The surface this nanobody covers on its target, a bacterial regulatory protein, is made mostly of strands and their connecting loops, with hydrophobic side chains lying among polar and positively charged ones. All structures and binding effects here come from computation, and none has been measured.

Target sequence: MMISIGYRNYLLAERIVAIVSPETRPTRNLIAGAKERGMLVDATMGKKTKSVIVTNSNHVVLSANSADTIVHRIEMSGEKIRVDEEN

Starting nanobody: QVQLVETGGGLVQAGGSLRLSCAASGNISSIKAMGWFRQAPGKQRELVAAIVVDILLNYADSVKGRFTISRDNTKGSVYLQMNSLKPEDTAVYYCAASRSPLRIGEYDYWGRGTQVTVSS

A model of the two together, with the target as the first chain:
Amino acid sequence: MMISIGYRNYLLAERIVAIVSPETRPTRNLIAGAKERGMLVDATMGKKTKSVIVTNSNHVVLSANSADTIVHRIEMSGEKIRVDEEN
Amino acid sequence: QVQLVETGGGLVQAGGSLRLSCAASGNISSIKAMGWFRQAPGKQRELVAAIVVDILLNYADSVKGRFTISRDNTKGSVYLQMNSLKPEDTAVYYCAASRSPLRIGEYDYWGRGTQVTVSS
């Protein structure tokens, strides 16, 4: 199932591990590390990054849509980012 | 160092379907993105669909829901399933590939193109 992340870019919902704000030092370090490894995908089309998406292939995707917007799209689709509370 | 060859074009009636294939050869491990562009006579070439590092998909608004891009990484092939075709889809379709995931929309290698003609 595809989830829009802006500018006609879609991400497979089952590949999303986490969606975080770009404005913290840990997130900036995550972005820098992904870029150094060649695992950064910039889907902002030159606009301000509003969310950072961690995927299960270890790619990091930058989006100009907010994390709240993308999470809302996932919830409306019926897909879930699971937190396993029973382990 | 990468060659791209398109197949699957042809003449089809409106409402019909076609599947385009693009075979990549050469240094295919360097390819990070593949996509399909089209150009109708007198028009600018436009991106139709792309797949980047097998997780990010891009579709033109005019084809979303009708066209599906997919990729076989083991063969370095990319496919475009085109359903519900319209006369407006008539164009030469080009396969393209990029070595960089950071430059969405910039493509290093291009095929020669395959003609798709949709009759009313």

Numbering runs sequentially along each chain, without an antibody scheme. At the start, the binder's CDR2 does most of the work: L56 rests against target I5, N9 and L11, while L57 and Y59 make backbone hydrogen bonds with target Y10 and R8. CDR3 reaches target L40 and A43. Each variant is built on the running best and compared with it.

The first variant combines V to Q at position 52 (CDR2) with I to L at 104 (CDR3), and predicted binding is much weaker. Binder V52 only grazes target V41, and I104 lies against target A43. The variant cannot be placed reliably, so the responsible substitution is unknown.

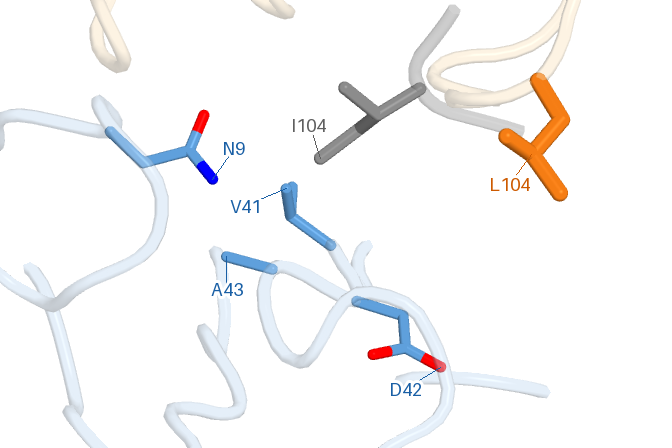
I to L at 104, overlaid on the earlier pose near target V41 and A43, with the old side chain gray, the new orange and target residues blue. Dashes in these pictures mark polar contacts in a single prediction; the text counts only contacts that most of the models share.

D to H at position 54 with N to S at 58, both in CDR2, scores below the running best. Position 54 stays peripheral. Serine keeps the hydrogen bond to target N9 but loses asparagine's packing and hydrogen bond with target R8, perhaps because it is too short.

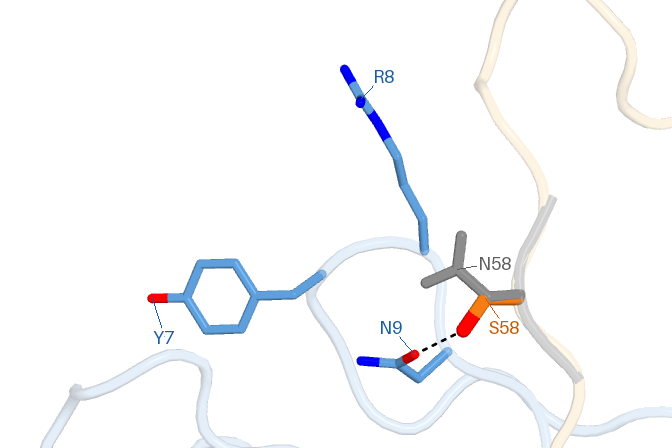
N to S at 58, with target Y7, R8 and N9.

Pairing L to V at position 57 with I to R at 104 gives a far poorer predicted binder. The original residues touch target M2 and A43, respectively. A shorter side chain or a new charge could disturb those nonpolar contacts, but no dependable pose emerges to tell.

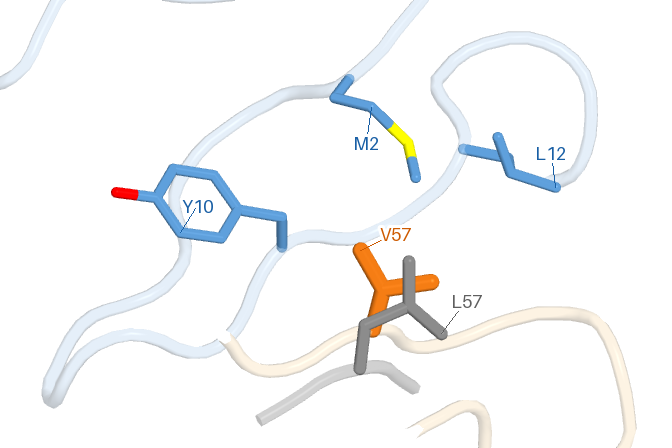
L to V at 57, with target M2, Y10 and L12.

L to T at position 56 is predicted to be strongly deleterious. The complex becomes uncertain after this substitution alone. Threonine is smaller and more polar, and probably cannot replace leucine against the hydrophobic target residues I5 and L11.

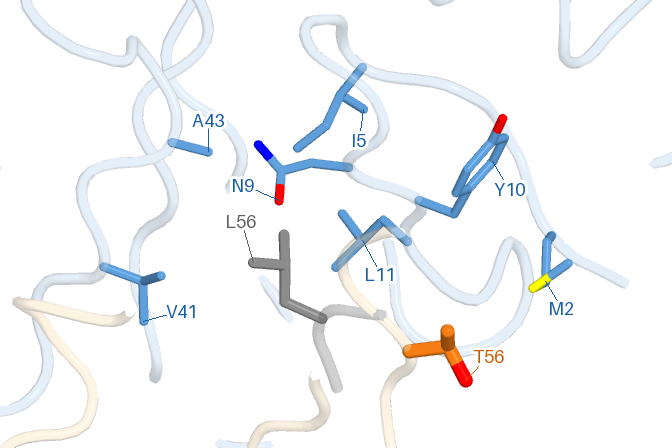
L to T at 56, overlaid on the earlier pose near target I5, N9 and L11.

With I to P at position 104 and G to F at 105, predicted binding is much stronger, and both are carried forward. Proline gives up the contact with target A43, but phenylalanine lays a ring against target N9 and M45, where glycine offered no side chain. Binder P101 also gains a backbone hydrogen bond with target D42, and binder L56 now reaches target V41.

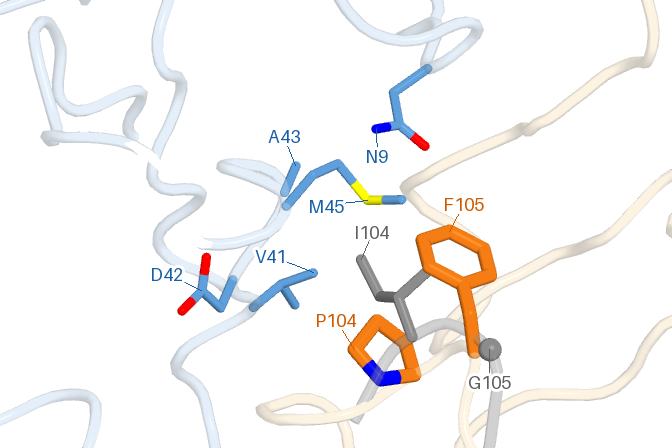
I to P at 104 and G to F at 105, with target N9, D42, A43 and M45.

Next, I to Y at position 55 with N to L at 58 scores far below the running best. Tyrosine may be too bulky beside target T55 and H59, and leucine cannot make asparagine's side-chain hydrogen bonds. Without a reliable pose, both explanations are guesses.

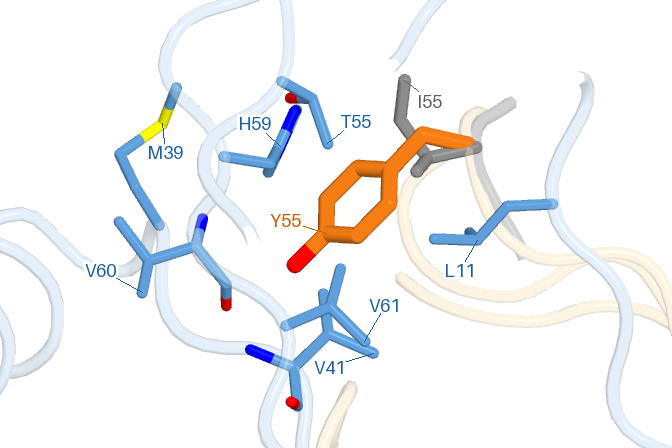
I to Y at 55, overlaid on the earlier pose near target T55 and H59.

L to F at position 57 is predicted to be beneficial and joins the running best. Both residues touch target M2 and share the backbone hydrogen bond with target Y10. No new contact explains the gain, though a broader ring may cover the methionine better.

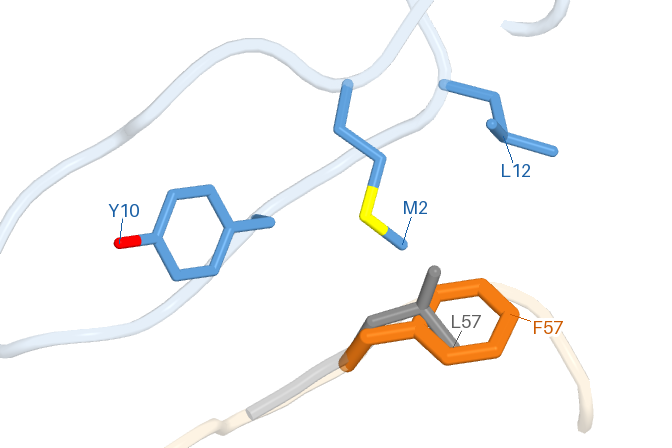
L to F at 57, with target M2, Y10 and L12.

N to Y at position 58 together with L to E at 102 in CDR3 makes a better predicted binder, and both are kept. Tyrosine gives up asparagine's hydrogen bonds but spans target R8 and M45. Glutamate retains leucine's contacts with target K35 and L40, adding a salt bridge to K35 and backbone hydrogen bonds with L40 and D42. Either substitution could account for the gain.

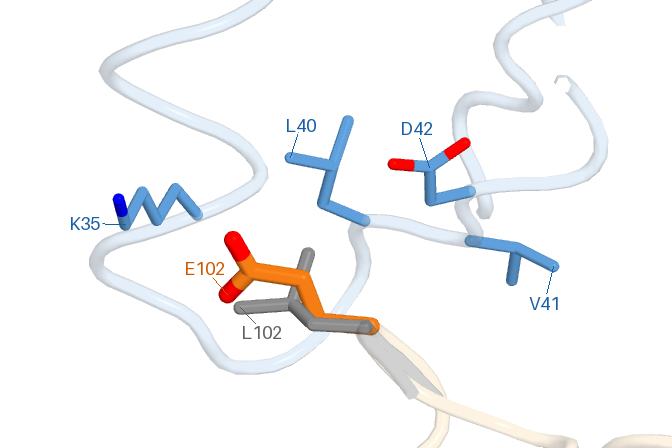
L to E at 102, with target K35, L40, V41 and D42.

Predicted binding is much weaker for V to A at position 52 with E to L at 102. Alanine loses a marginal contact with target V41. Leucine still touches target K35 and L40, but the salt bridge and backbone hydrogen bonds vanish. That suggests glutamate matters, although shrinking V52 could also unsettle CDR2.

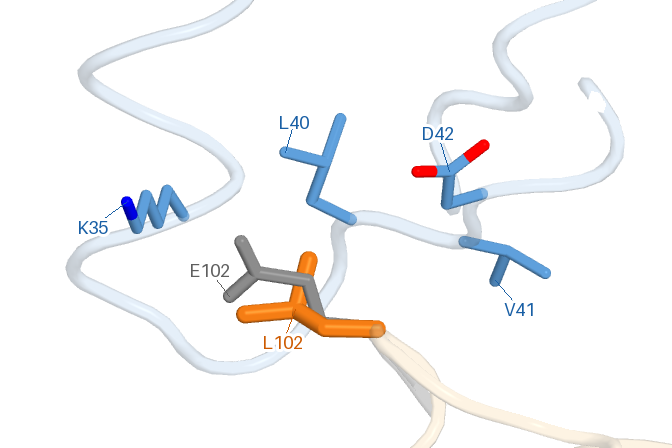
E to L at 102, with target K35, L40, V41 and D42.

F to S at position 57 scores below the running best. The backbone hydrogen bond with target Y10 survives, but the contact with target M2 disappears. The predicted order of phenylalanine, leucine, then serine suggests that hydrophobic bulk pays here.

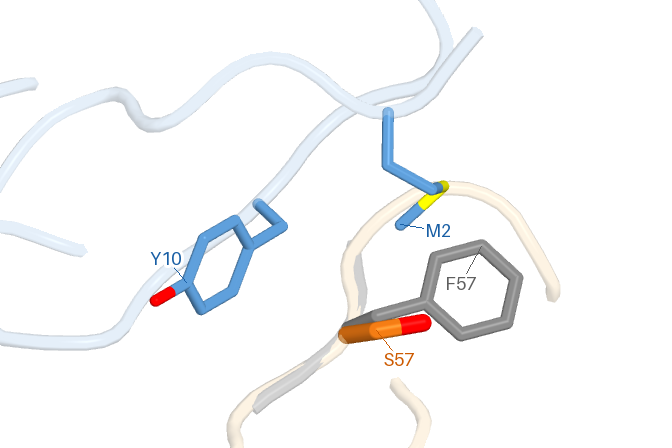
F to S at 57, with target M2 and Y10.

The combination of D to Y at position 54 and Y to Q at 59 is predicted to be deleterious. Position 54 still only skims target R15. Glutamine keeps the backbone hydrogen bond with target R8 but loses the packing against target Y10, as does the binder's framework residue K64. Uncovering that ring is a plausible cost.

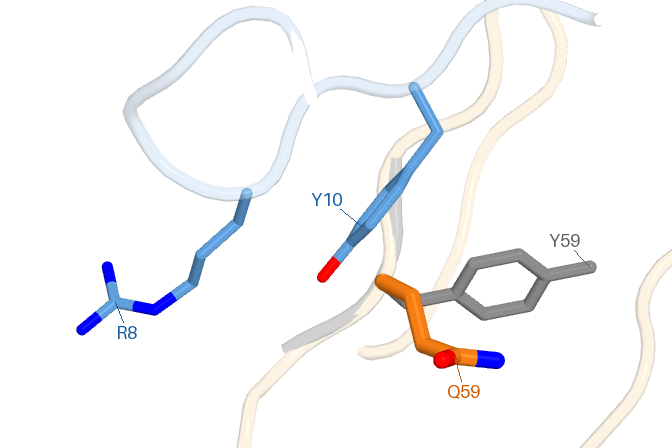
Y to Q at 59, with target R8 and Y10.

F to L at position 105 yields a poorer predicted binder. Leucine reaches target M45 but misses N9, so hydrophobicity alone seems insufficient without the ring's size and flat shape.

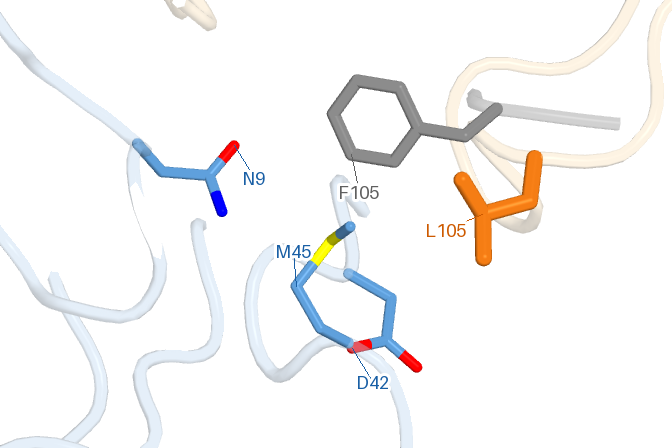
F to L at 105, with target N9, D42 and M45.

For L to F at position 56 with Y to N at 58, predicted binding is far weaker. Phenylalanine keeps most of leucine's neighbors but loses target I5. Asparagine hydrogen bonds to target R8 and N9 while giving up M45, and binder D61 loses its salt bridge with R8. The two substitutions' effects cannot be separated.

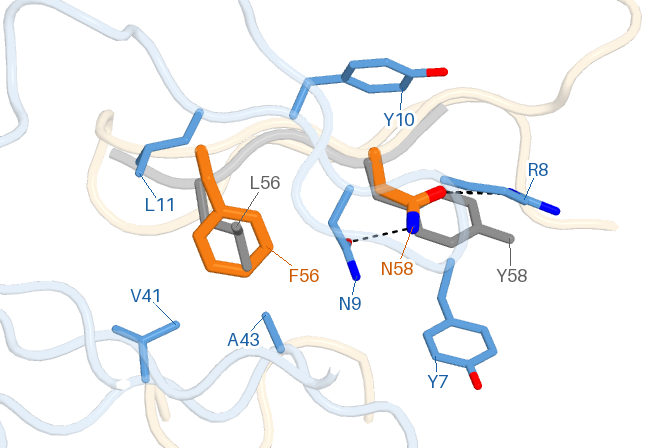
L to F at 56 and Y to N at 58, with target R8, N9, L11 and V41.

Y to L at position 59 is predicted to be neutral, and tyrosine stays. Leucine preserves both the backbone hydrogen bond with target R8 and the packing against target Y10, so an aromatic ring appears optional.

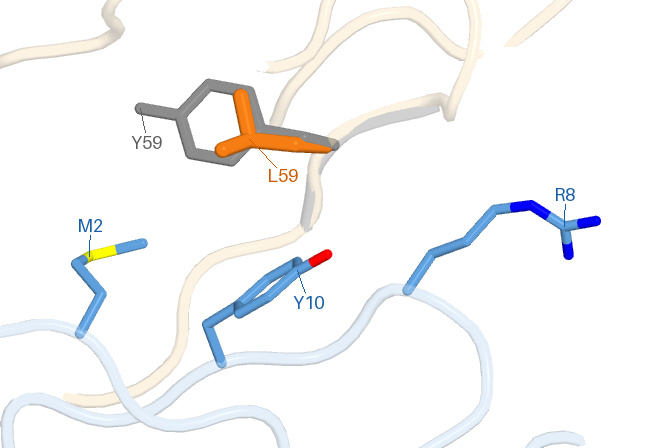
Y to L at 59, with target M2, R8 and Y10.

P to A at position 104 scores about level with the running best and is not adopted. Proline only brushes target V41 and D42, and alanine makes no lasting contact. Binder E102 loses its hydrogen bond with D42 and F105 its contact with N9, without evident cost, so those individual contacts may be dispensable.

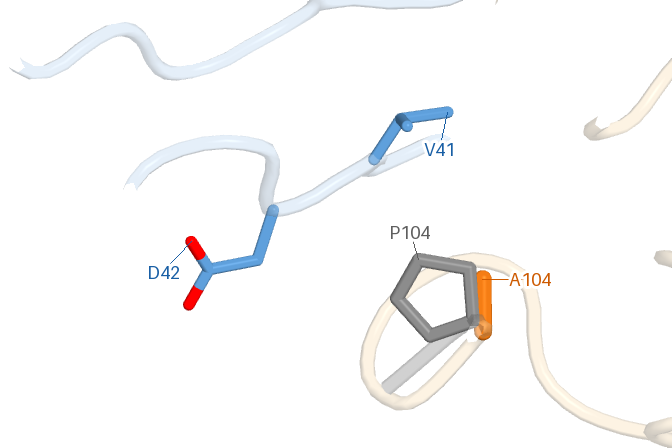
P to A at 104, with target V41 and D42.

Predicted binding is weaker after F to G at position 105. The contacts with target N9 and M45 go, and binder Y58 also loses M45. Since replacing P104 changes little, the ring probably contributes more than the proline that arrived with it.

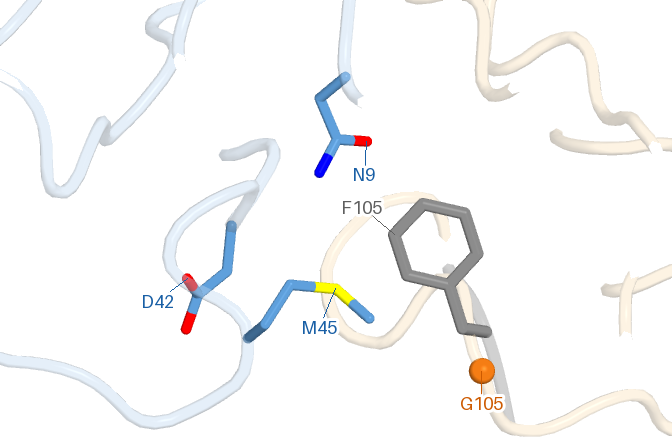
F to G at 105, with target N9, D42 and M45.

Y to W at position 59 with P to Q at 101 leaves predicted binding essentially unchanged, and neither is kept. Tryptophan maintains tyrosine's contacts and adds target M2, while glutamine hydrogen bonds to the backbone of target G38 and L40. Losses elsewhere, including binder E102's hydrogen bond with L40, may offset these additions.

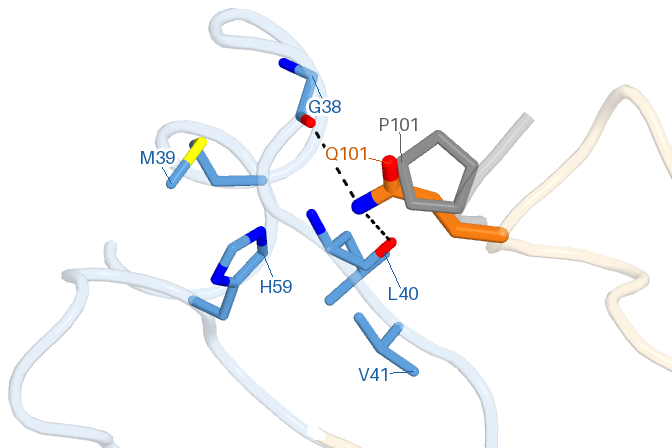
P to Q at 101, with target G38, L40 and V41.

The best design overall carries F57, Y58, E102, P104 and F105. It is a far better predicted binder than the start, and its interface is modelled with confidence.

Final nanobody: QVQLVETGGGLVQAGGSLRLSCAASGNISSIKAMGWFRQAPGKQRELVAAIVVDILFYYADSVKGRFTISRDNTKGSVYLQMNSLKPEDTAVYYCAASRSPERPFEYDYWGRGTQVTVSS

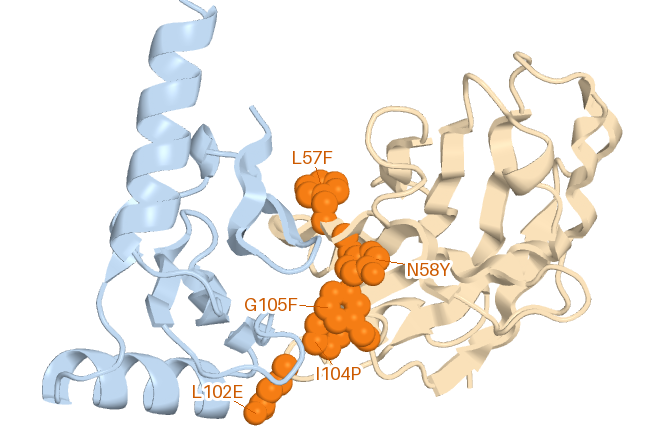
The final complex, with the target pale blue, the binder pale orange and side chains that differ from the start as orange spheres.

For this target, the predictions favor a largely hydrophobic CDR2 that hydrogen bonds through its backbone to target R8 and Y10. They favor leucine at binder position 56 against target I5, L11 and V41, phenylalanine at 57 over target M2, and a side chain at 59 that covers target Y10, whether tyrosine or leucine. In CDR3, they favor phenylalanine at 105 beside target M45, while 104 accepts proline or alanine. Glutamate at 102 facing target K35 and tyrosine at 58 across target R8 and M45 also look favorable, though neither is tested alone.

The clearest things to avoid are small polar residues at 56 or 57 and a smaller side chain at 105. Substitutions at 52, 54 and 55 appear only in pairs with weaker predicted binding, so leaving those positions alone is the cautious choice.